# Editing a nanobody against Stage V sporulation protein S

This site on Stage V sporulation protein S poses a mixed chemical problem. Its helices present an isoleucine, a tyrosine and several small residues, while arginines and glutamates add charge nearby. A binder has to cover the nonpolar surface without crowding it and leave the polar groups with partners or access to water.

Target sequence: MEVLKVSARSRSTAVAGAIAGVIREGNVAEVQAIGAGAVNQAVKAVAIARTYLEEDGIDIVCIPSFVEIDIDGQERTAVKLTVRRAS

Starting nanobody (VHH): QVQLQESGGGLVQAGGSLRLSCVASGRISSTNIMVWFRQAPGKERKFVAAIENGEPSYAESVKGRFTISRDNAKNTVHLQMNSLKPEDTAVYYCHSLSLRTGKAYWGKGTQVTVSS

Modelled complex:
């Protein structure tokens, strides 16, 4: 499993490239985002990654959930997007 | 029907530069995302760079060395590759994507070979 942290300032096209790379290597991508702007970029990145992978015959699923992460000694709730091959 | 054609590949010594071009033969909206991928022999296809609404993004391995740009008037996207390394050796593919329609196109690729 590879963890990818996304902010509101992240470029969704490059995050999508990272997701696609993880999936092509046969791994699972865990995309973490805190706040609405970051979540928007994370979801957009998954949608773009789907198109990057489509020509290679790779189909993916995305499973959203919550995760608690520690930032500077404080717990923060992040949205977690688990991205893996569909089968 | 859109076709993408890459050009500008070739053999170059390490430390050298190449400029790749990708020309679309049909109408591509200026809002389409344009992307460069590369694939080394025996390896998976990897993201290199993208441009969306004038905003570039890069894979970490090429930041500071490669520059993507787009000329909407000429229906062309470019990849300026500087400080080339042998690990940059690959077939480079141009890719176009519409988020509005989901339609995507791939070019046939251009070979880049960087000798040490």
């Amino acid at each position: 499993m590879e963890v990818l942290k996304v902010s509101a300032r992240s470029r969704s096209t490059a995050v999508a490239g990272a997701i696609a790379g993880v999936i092509r290597e046969g791994n699972v991508a865990e995309v973490q985002a805190i706040g609405a702007g970051a979540v928007n970029q994370a979801v957009k990145a998954v949608a773009i990654a789907r198109t990057y992978l489509e020509e290679d015959g790779i189909d993916i699923v995305c499973i959203p959930s919550f995760v608690e992460i520690d930032i500077d000694g404080q717990e923060r709730t992040a949205v977690k997007l688990t991205v893996r091959r569909a089968s | 029907q859109v076709q993408l054609q890459e050009s500008g590949g070739g053999l170059v010594q390490a430390g050298g530069s190449l400029r790749l071009s990708c020309v679309a033969s049909g109408r591509i909206s200026s809002t389409n995302i344009m992307v460069w991928f590369r694939q080394a022999p025996g390896k998976e296809r990897k993201f290199v760079a993208a441009i969306e609404n004038g905003e570039p993004s890069y894979a970490e391995s090429v930041k500071g060395r490669f520059t993507i740009s787009r000329d909407n008037a000429k229906n062309t996207v470019h990849l300026q590759m500087n400080s080339l390394k042998p690990e940059d050796t690959a077939v480079y593919y141009c890719h176009s994507l519409s988020l509005r329609t989901g339609k995507a196109y791939w070019g046939k690729g251009t070979q880049v070979t960087v000798s040490s």

The structures and binding effects described here were computed, so they are plausible estimates rather than measurements. Each candidate was made from the template, meaning the best design at that point. Residues are numbered sequentially along each chain, not by an antibody scheme.

1. The first candidate applied A50→I + L97→H to the starting nanobody. A50, in CDR2, lay against target T13, and L97, in CDR3, rested on target I48 and T51. Predicted binding was greatly reduced, and the template was kept. The candidate could not be placed reliably on the target, so its new contacts were unknown. Extra bulk at 50 or a polar ring at 97 could have been responsible.

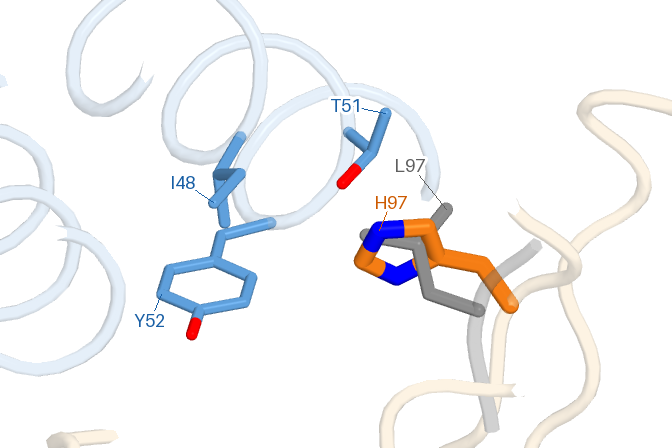
L97→H is overlaid on the template's pose near target I48, T51 and Y52, with the old side chain gray, the new one orange and target residues blue. These views use one predicted model apiece and draw its polar contacts as dashes; the text follows the consensus of the predictions, so the two can differ.

2. L97→G, made alone, removed the side chain that covered target I48 and T51. Computed binding went down sharply, and the edit was dropped. No dependable complex emerged, but the single edit showed that this leucine mattered to the prediction. Glycine probably gave up nonpolar contact and may also have loosened CDR3.

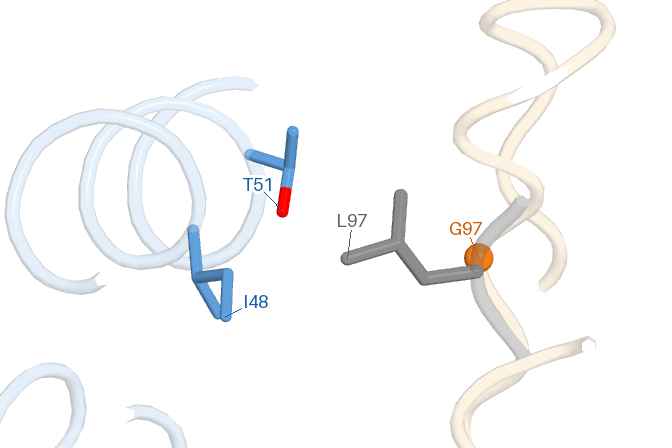
L97→G is overlaid on the template's pose beside target I48 and T51.

3. P56→Y + L97→Y replaced a CDR2 proline that only grazed target R11, along with the leucine on target I48 and T51. This candidate was predicted to bind far worse and was set aside. Its position on the target was uncertain. Tyrosine may have been too large for the leucine's place, although losing proline could also have altered CDR2.

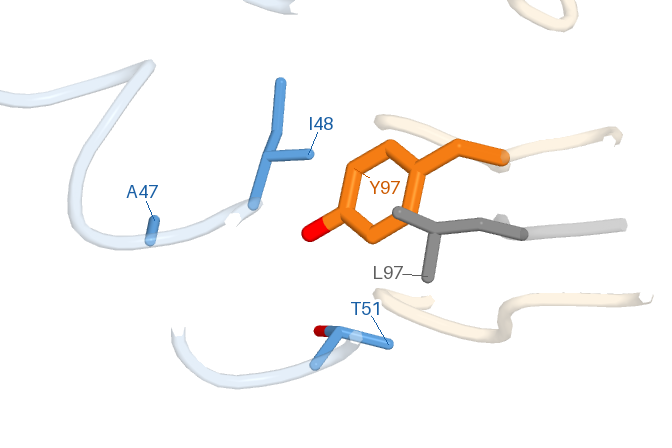
L97→Y is shown with target A47, I48 and T51.

4. Next came E55→I + H95→F. The binder's E55, in CDR2, had formed a salt bridge with target R11, and H95, in CDR3, had leaned on target Y52. Predicted binding improved, and this candidate became the template. I55 now lay against R11, while F95 touched target T51 as well as Y52. Phenylalanine plausibly covered the helix better than the smaller, more polar histidine, and isoleucine can pack along the carbon chain of an arginine. Either edit, or both, could have supplied the gain.

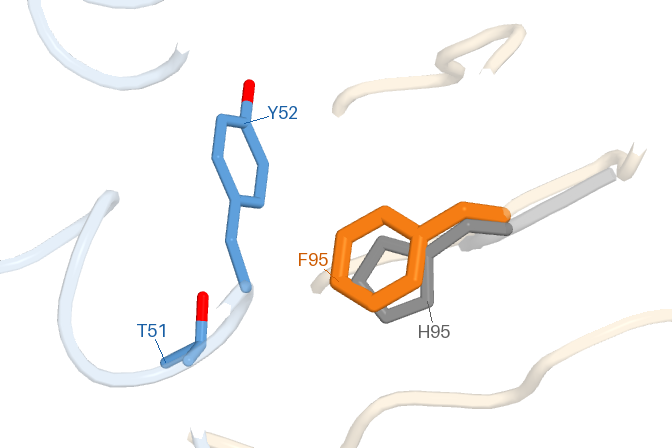
H95→F is shown with target T51 and Y52.

5. I33→L + F95→H changed a CDR1 residue touching target T13 and I48 and the ring resting on target T51 and Y52. The pair was predicted to destabilize the complex severely, so the template stood. No trustworthy contacts could be read. Restoring histidine may have undone useful packing, but the starting design had formed a modelled complex with H95, so leucine's different branching may also have mattered.

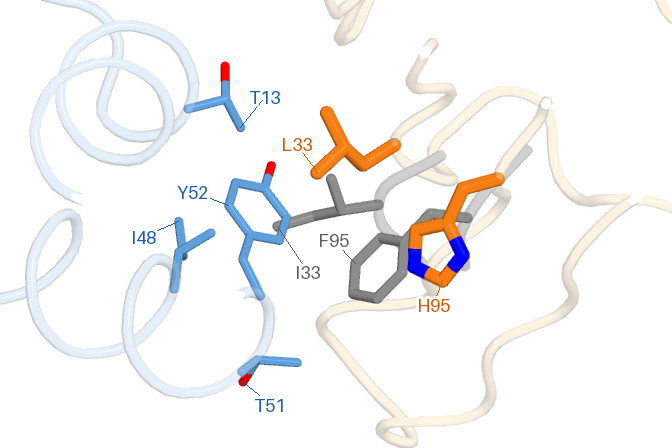
I33→L + F95→H is shown with target T13, I48, T51 and Y52.

6. I33→L + L97→H altered two neighbors of target I48, the first also touching target T13 and the second target T51. Computed binding fell steeply, and neither edit was kept. The binding geometry was unresolved. A polar histidine beside I48 was a reasonable suspect, though both edits had appeared in earlier losses and neither had been tested alone.

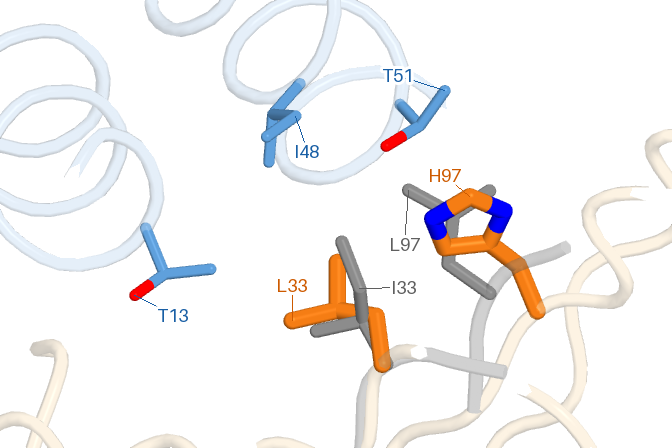
I33→L + L97→H is overlaid on the template's pose near target T13, I48 and T51.

7. A50→L enlarged the alanine next to target T13. The candidate was predicted to bind much worse, and alanine stayed. Although no reliable arrangement was found, the likely explanation was space: a gap that accepts a methyl group may not hold a leucine without pushing the partners apart. The same reasoning could apply to isoleucine in candidate 1.

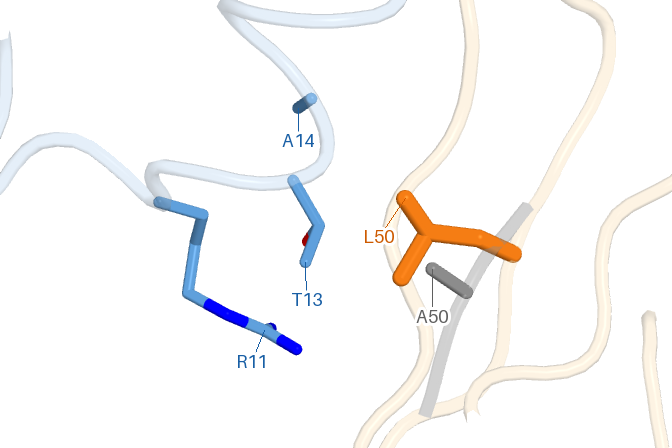
A50→L is shown with target R11, T13 and A14.

8. I33→A + E52→D shortened two side chains. I33 had contacted target T13 and I48, and E52, in CDR2, had made a salt bridge with target K44. Computed binding went up, and both edits entered the template. D52 formed a salt bridge with target R11 instead, and both touched and hydrogen-bonded to T13, which A33 only brushed. Elsewhere in the binder, L99 picked up contact with I48, A50 eased away from T13, and S57 lost its hydrogen bond to T13. The shorter acid seemed well placed between R11 and T13, perhaps helped by the room alanine left, but the two contributions could not be separated.

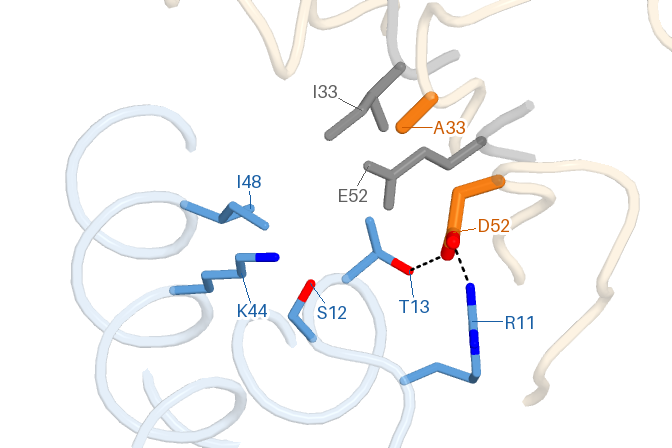
I33→A + E52→D is shown with target R11, S12, T13, K44 and I48.

9. F95→N + L97→F edited the CDR3 pair that together covered target I48, T51 and Y52. A large drop in predicted binding followed, leaving the template as it was. The candidate had no well-defined placement. Asparagine probably offered too little nonpolar surface at 95, and a rigid ring at 97 may have fitted poorly.

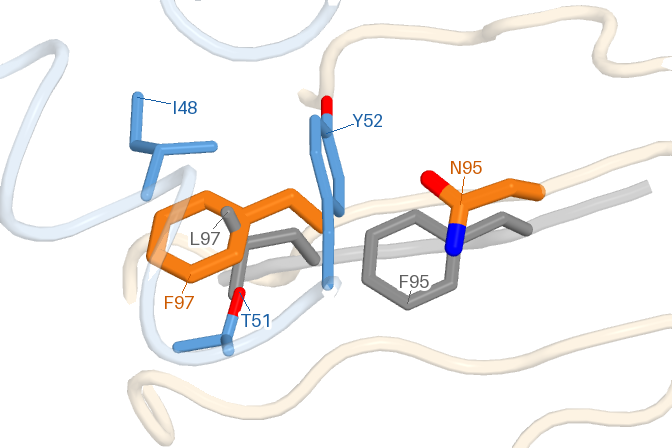
F95→N + L97→F is shown with target I48, T51 and Y52.

10. A50→R + S57→L replaced two small CDR2 residues, one now just grazing target T13 and the other lying against target R11. These edits were predicted to destabilize the complex strongly and were discarded. New contacts could not be assigned. Arginine may have brought excess bulk and a repelling charge near R11, while leucine may have crowded the same region.

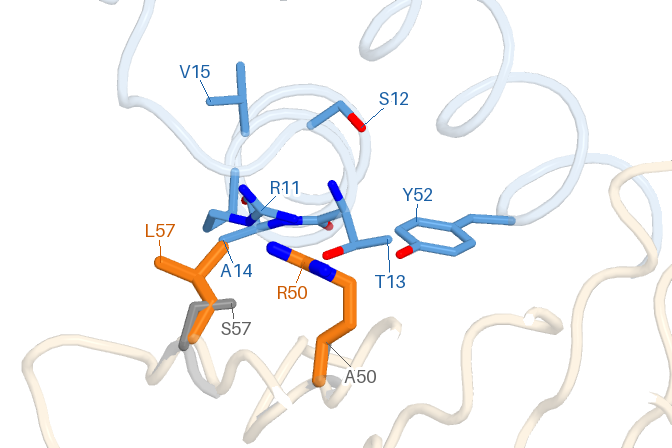
A50→R + S57→L is overlaid on the template's pose near target R11, S12, T13, A14, V15 and Y52.

11. D52→Y + L97→F put rings in place of the aspartate that engaged target R11 and T13 and the leucine on target I48 and T51. Predicted binding was much reduced, and the template was retained. Without a credible complex the cause remained open, but lost charge pairing and crowding were both plausible.

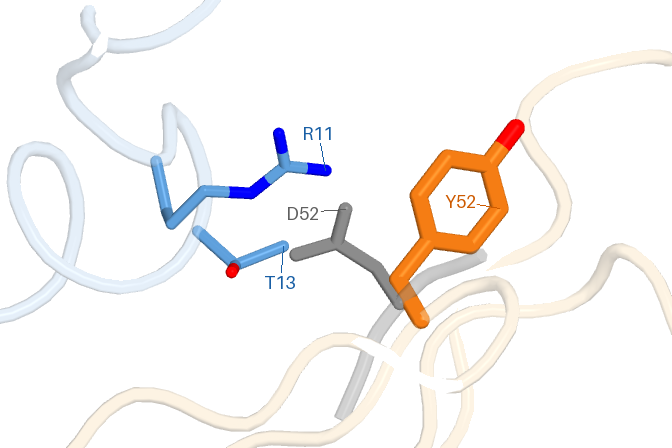
The binder's D52→Y is overlaid on the template's pose beside target R11 and T13.

12. S57→F + L97→I changed the serine beside target R11 and the leucine over target I48 and T51. This candidate was predicted to bind far worse and was not carried forward. Its contacts were too uncertain to interpret. Phenylalanine may not have fitted at 57. Isoleucine could also have contributed, since it matches leucine in size but branches closer to the backbone.

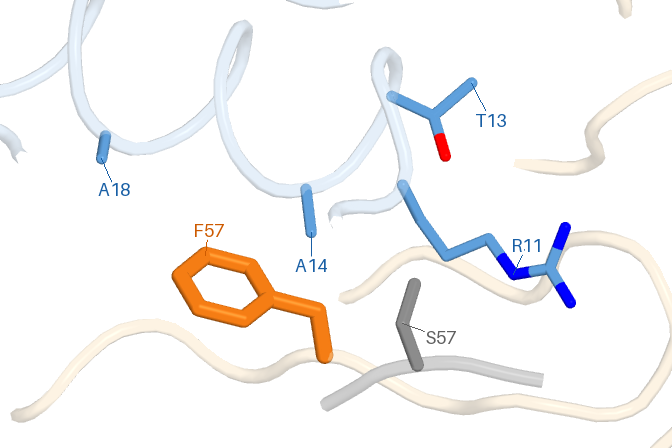
S57→F is shown with target R11, T13, A14 and A18.

13. D52→T + S57→G edited two partners of target R11, of which D52 also hydrogen-bonded to target T13. Computed binding dropped heavily, so both original residues stayed. No convincing docked structure resulted. Threonine can form hydrogen bonds but cannot replace a salt bridge, and glycine may have made CDR2 more flexible.

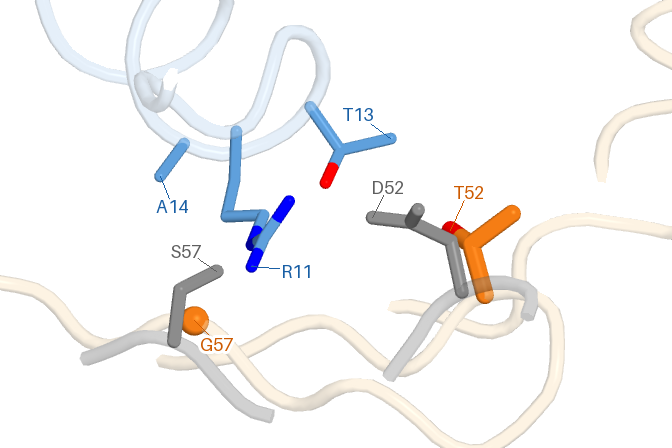
D52→T + S57→G is shown with target R11, T13 and A14.

14. N53→E placed an acid at a CDR2 position that had made only slight contact with target R11. The candidate was predicted to bind better and became the template. E53 formed a salt bridge with R11, joining the one from D52. Because the edit stood alone, the gain belonged to it, most likely because glutamate had both the reach and the charge to engage the arginine.

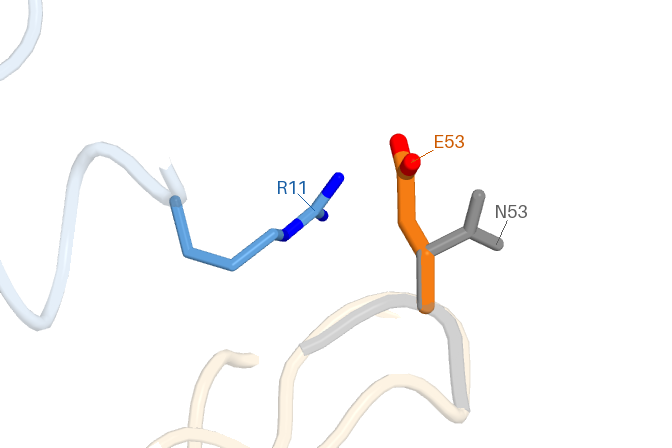
N53→E is shown with target R11.

15. V35→Y + D52→Q enlarged a CDR1 valine that touched target Y52 and neutralized the aspartate facing target R11 and T13. Predicted binding was sharply reduced, and the template did not change. The partners had no dependable arrangement. The new tyrosine may have collided with the target's own, and glutamine could not have kept the salt bridge.

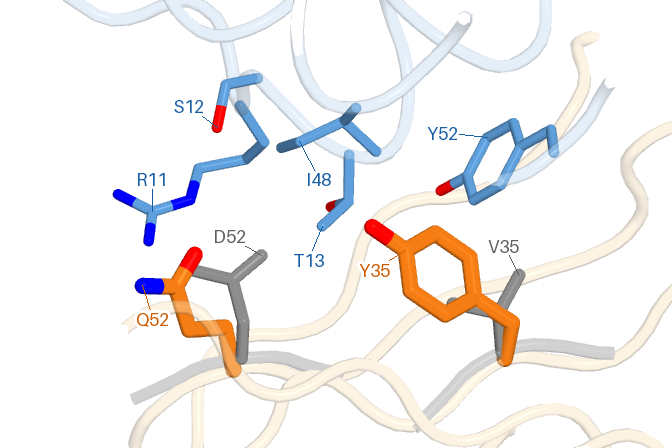
V35→Y + D52→Q is overlaid on the template's pose near target R11, S12, T13, I48 and Y52.

16. F95→H + L97→P replaced the ring on target T51 and Y52 and the leucine on target I48 and T51. Computed binding went far down, and the pair was dropped. The model offered no reliable contacts. Both edits probably reduced nonpolar coverage, and proline could also have distorted the CDR3 backbone.

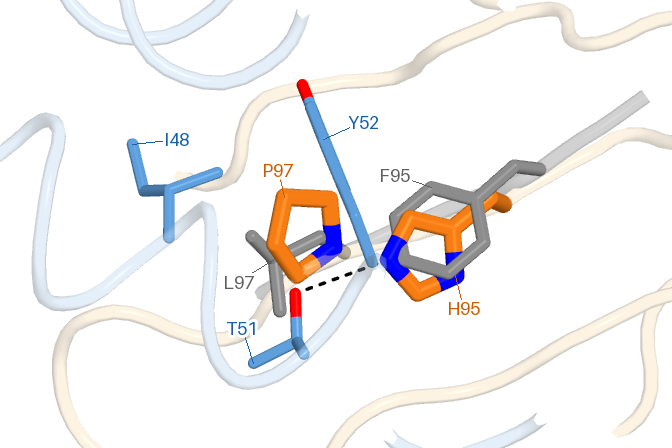
F95→H + L97→P is shown with target I48, T51 and Y52.

17. D52→Y, this time alone, replaced the aspartate bonded to target R11 and T13. It was predicted to destabilize the complex greatly, and the template was kept. The new tyrosine scarcely reached T13 and reproduced neither the salt bridge nor the hydrogen bond. Binder F47 gained contact with T13, but binder E53 lost its own salt bridge to R11. This suggested that the edit disturbed the whole arrangement around the arginine.

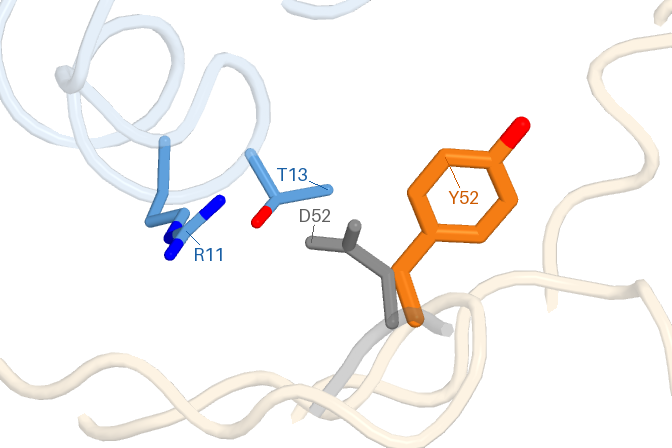
The binder's D52→Y is shown with target R11 and T13.

The best design overall was candidate 14, which carried I33→A + E52→D + N53→E + E55→I + H95→F. It was predicted to bind far better than the starting nanobody, and its interface was modelled with confidence.

Final sequence: QVQLQESGGGLVQAGGSLRLSCVASGRISSTNAMVWFRQAPGKERKFVAAIDEGIPSYAESVKGRFTISRDNAKNTVHLQMNSLKPEDTAVYYCFSLSLRTGKAYWGKGTQVTVSS

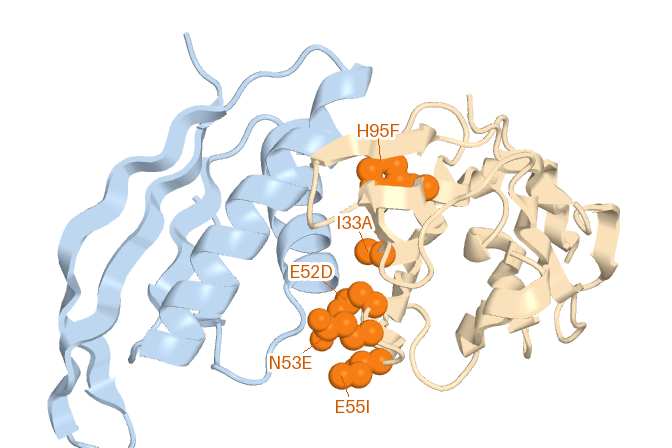
The whole final complex is shown with the target pale blue, the binder pale orange and the side chains that differ from the start as orange spheres.

The predictions favored a binder that surrounds target R11 with acids: a short aspartate at 52, which also hydrogen-bonds to target T13, and a glutamate at 53, with I55 and S57 alongside. Over target I48, T51 and Y52, they favored nonpolar side chains, notably phenylalanine at 95 and leucine at 97, supported by binder V35, F37 and L99.

The framework also took part, though it was never edited. In the final model, binder F47 covered target A14 and G17, and binder E44 and R45 met target R24. Binder K46 paired with target E25, while binder R45 and W106 engaged target E55.

The clearest things to avoid, each seen in a single edit, were removing the side chain at binder position 97, enlarging A50 to leucine and exchanging D52 for tyrosine. Paired edits argued less directly against other replacements for L97, neutral residues at 52, polar residues at 95, and bulk at 35 or 57. Overall, the predictions favored negative charge at the target's R11, small side chains beside its T13, and closely fitted nonpolar cover from its I48 to its Y52.